A nanobody against a DUF5348 domain-containing protein from Bacillaceae

The starting design was a nanobody that sat with all three CDR loops and part of its framework against the target's strands and neighbouring loops.

Starting design: QVQLVESGGGLVQPGGSLRLSCVASGFTLGDHSMNWFRQAPGKEREFVAGVRKKDGSVYYADSVKGRFTVSRDDAKNTVYLQMNSLKPEDTGVYYCKRAAGGDPGSLWGQGTQVTVSS

Target: MKNSEGNFDDMPVGEIISYEHFLYLLDTGREIEFYFNNKEYFIGHHKEGRVLWQKQIQLSDYYNGDNRILLDTFKIESVTLRELINKEHLKISTVF

Here is the predicted structure of the unmutated complex.
């Protein structure tokens, strides 16, 4: 999927990306590392579903459904990922 | 002990070829998504190429498409980067990286130097 802001298949290392771009990455099966407040987080894609990690600390339950709901459910410091993305607080580290 | 070790770098003339290896120890490489990055002096690390654990699909930065090929040999627990038609702008230290996960977090190799100059 392409939009007017560029090719979502590009590697957005070091970038702040839109909610739609973040959702595209999840919907196409990608695993995402990102920074928030100088800490690195990871949305993994395992057999059990998706899960949010900070290093080896599990921050969410495994979730195997709609990624829009995932972004409304997974939280860092009691704030949803959707809100953090929309406030431009997440910077992409790498995408797998 | 969990580690990644890159090798195969060197000095090569423009138009030449090199094959980099990244050998994994202490874990099964095929269970993880793997990326190659590079860093030129004075620049930030940049993505080069990768292979996904989920379906084995490969993808490349635009600057290397058609010239570089990433591959994986599960029997040798190794990921390779074949670099052809090398240009001076490909000069840098090349690193392989394992995706973070529920196991220990993301893992970087120590890097291997590639220098392309006449």

Residues are numbered sequentially along each chain, not by an antibody scheme. All structures and effects on binding were judged from computer predictions, and none was measured.

The binder's Ser33, Asn35, Arg52, Lys97 and Ala99 gathered around the target's terminal Phe96. Its Lys53 and Lys97 formed salt bridges with the target's Glu31 and Glu33 respectively, while framework residues Phe37 and Phe47 rested on the target's Thr94 and Met11.

The first step put tryptophan in place of Ser33, a CDR1 residue that hydrogen-bonded to the target's Glu31 and lay against its Phe96. The variant was a poorer predicted binder and could not be placed reliably. The indole probably crowded a site suited to a small hydroxyl side chain.

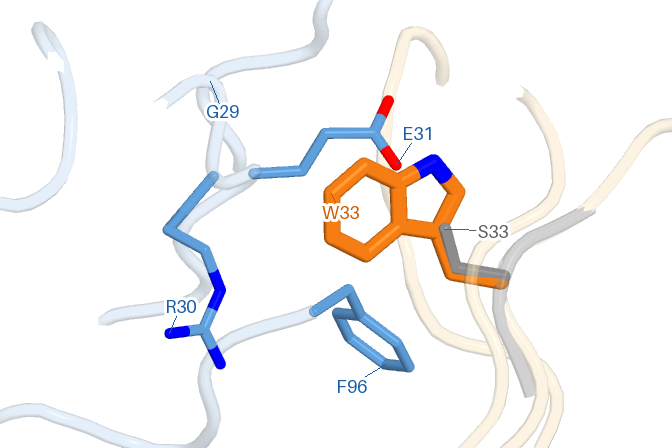
Tryptophan in place of Ser33, overlaid on the parent's pose near target Glu31 and Phe96, with the old side chain gray, the new one orange and target residues blue. These views use one predicted model apiece and draw its polar contacts as dashes; the discussion ignores those that don't recur across predictions.

Next came isoleucine in place of Lys54, which lay against the target's His45 from CDR2. This gave a far better predicted binder, which became the parent sequence. Ile54 kept that contact, and the binder's Arg52 gained a hydrogen bond to the backbone of target Phe96, although Tyr59 and Lys97 each lost a packing contact. A compact hydrophobic group may suit the histidine ring better than a flexible, charged chain.

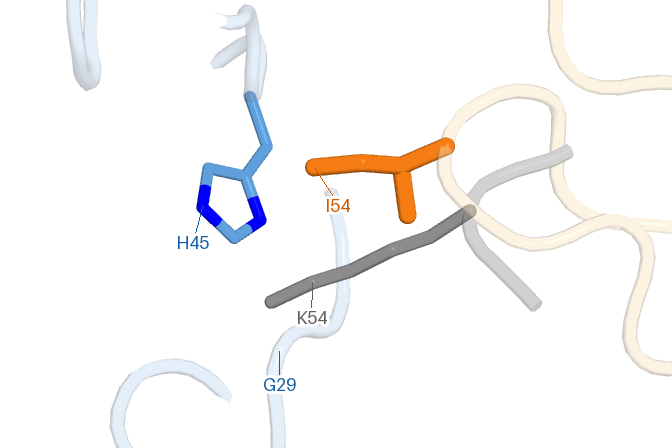
Isoleucine in place of Lys54, with target Gly29 and His45.

The third step put threonine in place of Asn35, phenylalanine in place of Arg52, isoleucine in place of Ala99 and glutamate in place of Ala100. The first three had touched the target's Phe96, and Ala100 its Glu33 and Phe42. The result was a far poorer predicted binder with no dependable pose. Lost hydrogen bonds, crowding or an acid beside target Glu33 could each have contributed.

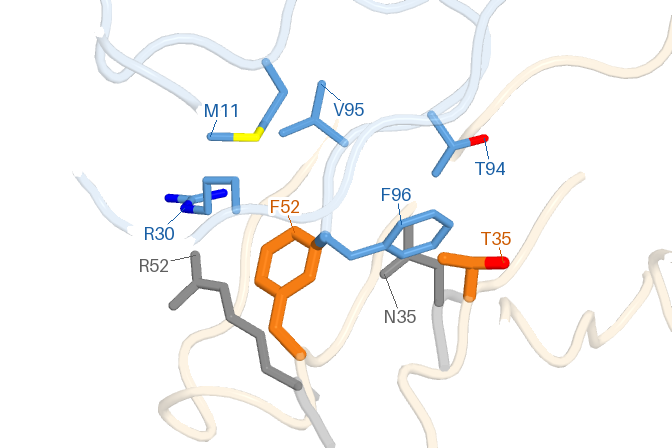
Phenylalanine at 52 and threonine at 35, with target Arg30, Thr94, Val95 and Phe96.

Serine in place of Ile54, the partner of target His45, was then combined with alanine in place of Ser57, which had no lasting contact, and serine in place of Gly105, which grazed target Lys55. A far poorer predicted binder resulted. Ser105 settled against that lysine, but Ser54 made no consistent contact, and Arg52 lost its hold on the target's Arg30 and Phe96. Shortening residue 54 may have loosened CDR2.

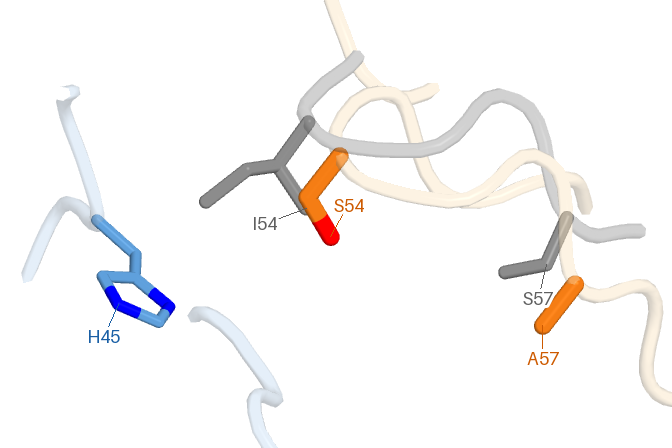
Serine at 54 and alanine at 57, with target His45.

The fifth step placed aspartate, glutamine, asparagine and isoleucine at CDR3's Gly101, Gly102, Pro104 and Ser106, respectively. Gly102 had shared a backbone hydrogen bond with target Lys55, Gly101 and Pro104 had brushed that residue, and Ser106 had bonded to target Glu40. This variant was a far poorer predicted binder, and its placement was uncertain. Replacing two glycines and a proline together may have reshaped the loop.

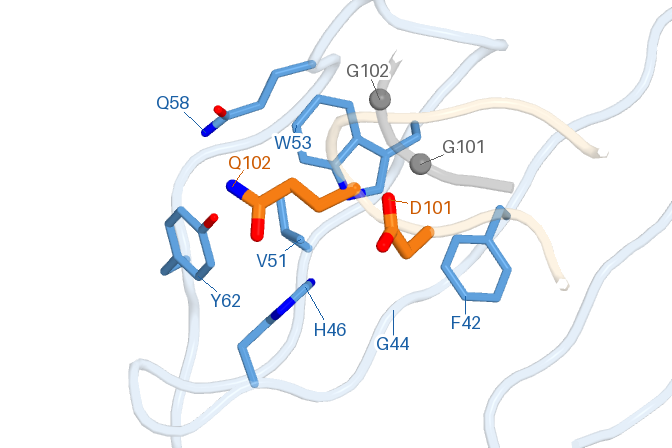
Glutamine at 102 and aspartate at 101, overlaid on the parent's pose near target Phe42, His46 and Trp53.

Alanine in place of Gly101, which skimmed the target's Phe42, Trp53 and Lys55, was then tried alone. It made a poorer predicted binder. Ala101 only grazed target Phe42 and His46, and Ile54 came away from target His45. The added methyl may have shifted the fit, though these light contacts do not settle the cause.

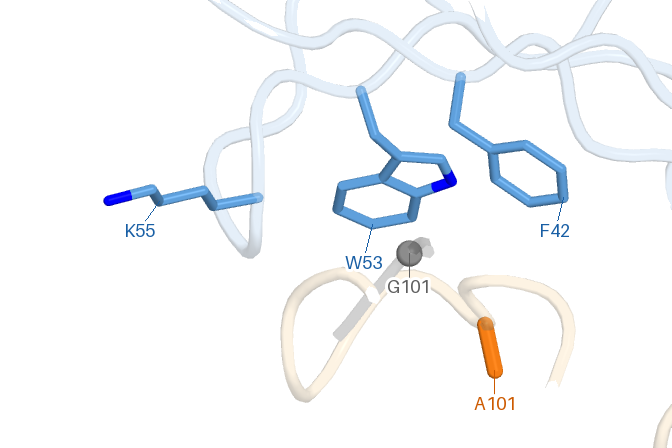
Alanine in place of Gly101, with target Phe42, Trp53 and Lys55.

The seventh step combined tyrosine in place of Ser33, valine in place of Met34, histidine in place of Ile54 and valine in place of Gly101. Ser33 had bonded to target Glu31 and Ile54 had rested on target His45, while the other two made glancing contacts. The outcome was a far poorer predicted binder without a trustworthy pose. Another large ring at 33 was a plausible, unproven cause.

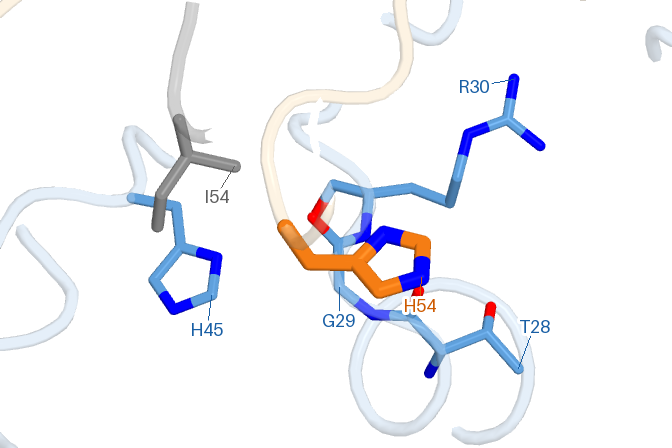
Histidine in place of Ile54, overlaid on the parent's pose near target Gly29, Arg30 and His45.

Histidine in place of Lys53 followed, with proline in place of Arg98 and methionine in place of Gly105. Lys53 had paired with the target's Glu31 and bonded to its His45 backbone, whereas the other two hardly reached the target. Together they produced a better predicted binder and a new parent sequence. His53 hydrogen-bonded to both of the lysine's partners and joined Ile54 in packing against target His46. Met105 lay along target Lys55 and Gln56. The added packing may have outweighed the lost salt bridge, but no substitution could be credited alone.

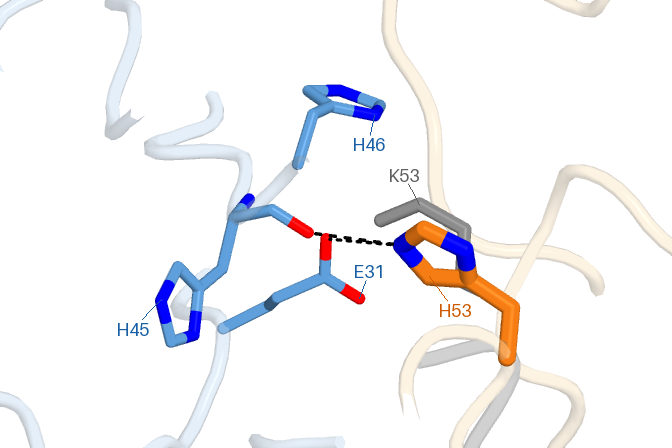
Histidine in place of Lys53, with target Glu31, His45 and His46.

The ninth step put leucine in place of Met34, threonine in place of Val58, asparagine in place of Ala100 and serine in place of Gly101. Only Ala100 had firm contacts, lying on target Phe42 and bonding through its backbone to target Glu33. The variant was a better predicted binder, and all four substitutions entered the parent sequence. Asn100 kept both contacts and added a hydrogen bond to the target's Lys55 backbone, as Gly102 lost its own and Ser106 released target Glu40. The amide may have anchored the loop, though its effect was not isolated.

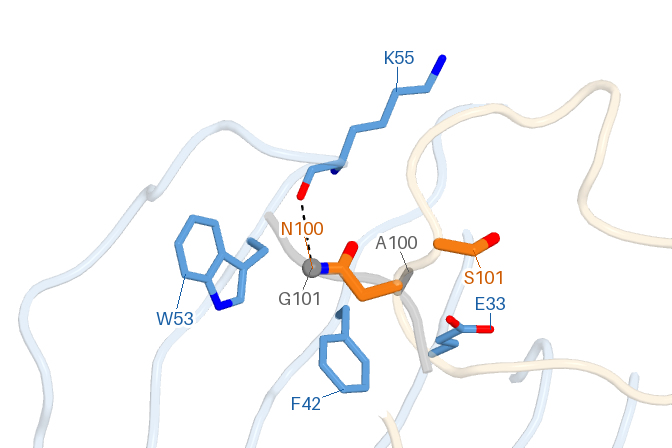
Asparagine at 100 and serine at 101, with target Glu33, Phe42, Trp53 and Lys55.

Isoleucine in place of Arg52 and glutamate in place of Ile54 were then joined by aspartate in place of Asn100 and alanine in place of Gly102. The first three had engaged the target's Phe96, histidine pair and Lys55 backbone, respectively, while Gly102 touched only lightly. This was a far poorer predicted binder, with no reliable pose. Removing a positive charge and adding two acids probably suited the glutamate-bearing site badly.

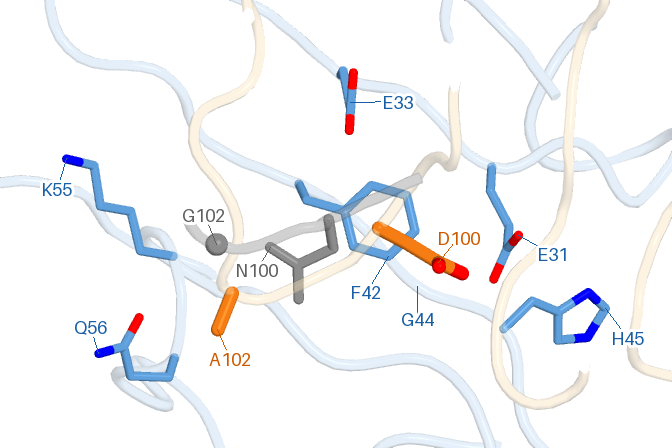
Aspartate at 100 and alanine at 102, overlaid on the parent's pose near target Glu33, Phe42 and Lys55.

The eleventh step tested only tyrosine in place of His53, which engaged the target's Glu31, His45 and His46. A poorer predicted binder emerged. Tyr53 merely brushed the two histidines and made neither hydrogen bond, suggesting that the smaller ring's nitrogens were better positioned.

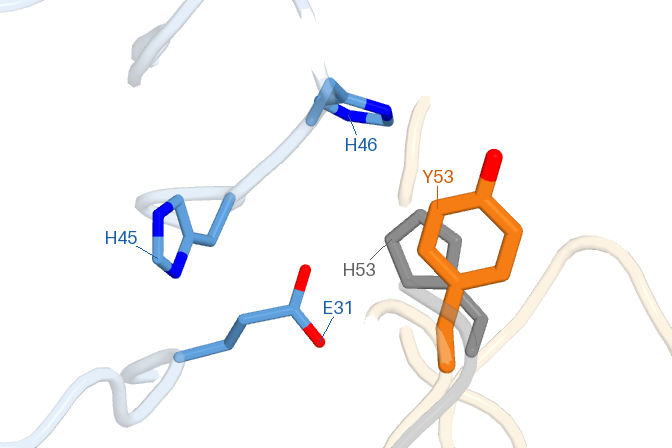
Tyrosine in place of His53, with target Glu31, His45 and His46.

The same substitution was next combined with arginine in place of Pro98 and proline in place of Gly102, both at the fringe of the interface. The combination was a far poorer predicted binder. Pro102 reached target Trp53, but Tyr53 again lacked the histidine's bonds, and Arg52 lost its bond to target Phe96. Proline may also have constrained CDR3 unfavorably.

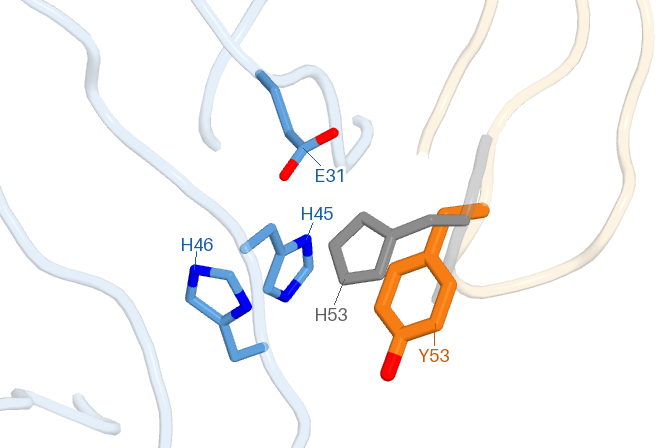
Tyrosine in place of His53 in the three-substitution variant, with target Glu31, His45 and His46.

Tyrosine in place of His53 then came with isoleucine in place of Leu34, which grazed target Phe96, and alanine in place of Asn100, which met target Glu33, Phe42 and Lys55. These made a far poorer predicted binder. Ala100 retained only the backbone bond to target Glu33, and Tyr53 stayed loose, so two anchors were probably weakened together.

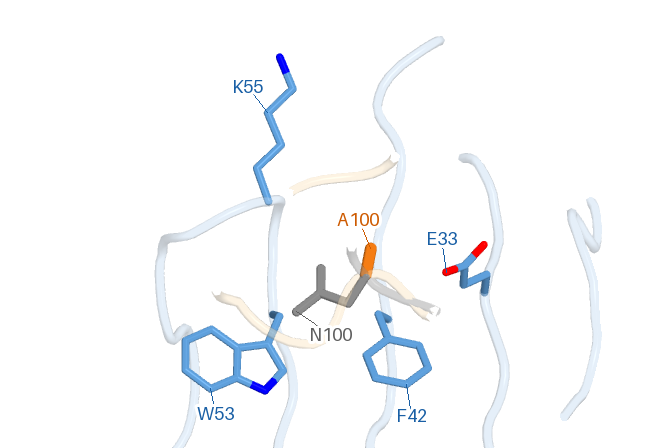
Alanine in place of Asn100, with target Glu33, Phe42, Trp53 and Lys55.

The fourteenth step put arginine in place of Gly102, which skimmed the target's Lys55 and Gln56. That yielded a poorer predicted binder. Arg102 lay against the glutamine, but His53 slipped off target His46, and the binder's Asp62 approached the like-charged target Asp10. The long side chain may have nudged the whole nanobody.

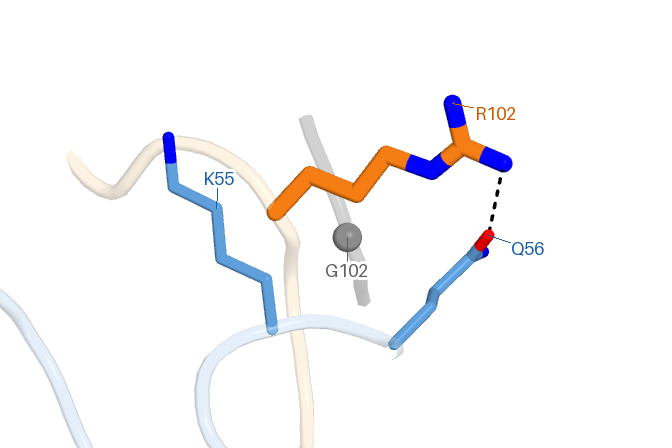
Arginine in place of Gly102, with target Lys55 and Gln56.

Glutamate in place of Ile54, tyrosine in place of Asn100 and aspartate in place of Pro104 came next. Ile54 had covered the target's His45 and His46, Asn100 had met its Glu33, Phe42 and Lys55, and Pro104 had no regular partner. The variant was a poorer predicted binder. Tyr100 added packing on target Lys55 and a bond to the Gln56 backbone, but Glu54 lost target His45 and His53 lost target His46. Losses in CDR2 may have outweighed those gains.

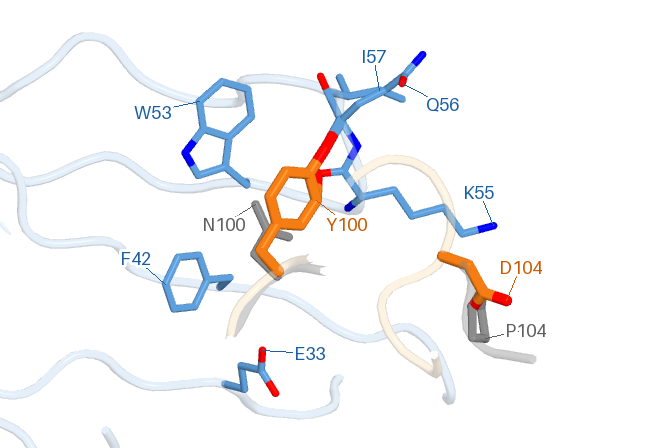
Tyrosine at 100 and aspartate at 104, with target Glu33, Phe42, Lys55 and Gln56.

Another step put glutamine in place of Leu34, phenylalanine in place of Tyr59 and isoleucine in place of Leu107. Tyr59 had rested on target Phe96, Leu34 had grazed it, and Leu107 had no persistent contact. The result was a far poorer predicted binder. Phe59 added packing on target Arg30, but Arg52, His53 and Asn100 each lost a contact. Residue 34 usually faces a nanobody's core, so glutamine there may have unsettled the loops.

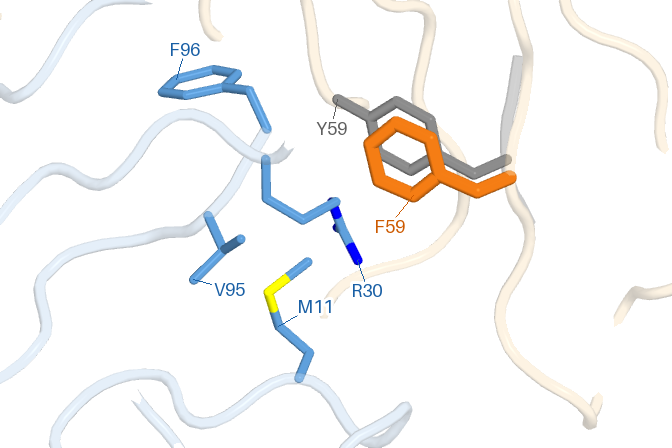
Phenylalanine in place of Tyr59, with target Met11, Arg30, Val95 and Phe96.

The best design was the parent sequence from the ninth step, a far better predicted binder than the start, with a confidently modelled interface. It carried Leu34, His53, Ile54, Thr58, Pro98, Asn100, Ser101 and Met105.

Best design: QVQLVESGGGLVQPGGSLRLSCVASGFTLGDHSLNWFRQAPGKEREFVAGVRHIDGSTYYADSVKGRFTVSRDDAKNTVYLQMNSLKPEDTGVYYCKPANSGDPMSLWGQGTQVTVSS

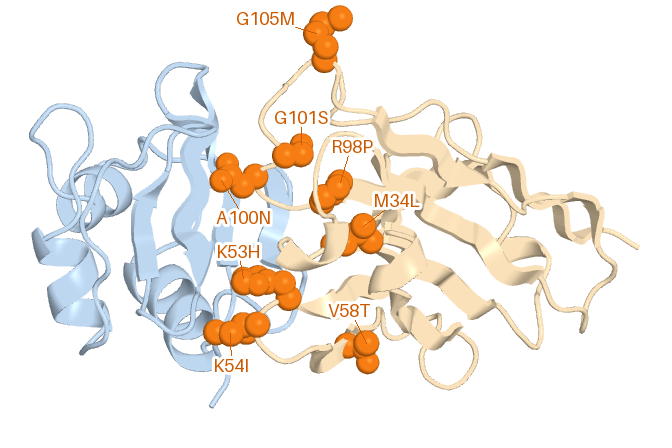
The final complex, with the target pale blue, the binder pale orange and side chains that differ from the start as orange spheres.

For this target, the predictions favor surrounding its Phe96 with the binder's Ser33, Asn35, Arg52, Tyr59 and Ala99, combining close packing with hydrogen bonds to the target's terminal backbone. At the target's Glu31, His45 and His46, they favor a compact hydrogen-bonding ring at binder position 53 and a branched hydrophobic residue at 54. The best design also kept Phe47 on target Met11, a positive charge at 97 for target Glu33, and an amide at 100 reaching the target's Phe42 and Lys55 backbone.

The predictions argue against tryptophan at binder position 33, tyrosine at 53 and arginine in place of Gly102. Alanine at 101 also fared poorly, although serine there was carried forward. Acids at 54 or 100 and a polar residue at 34 look unpromising, but were only tried alongside other substitutions. New CDR3 contacts did not help overall when CDR2 lost its grip on the target's histidines.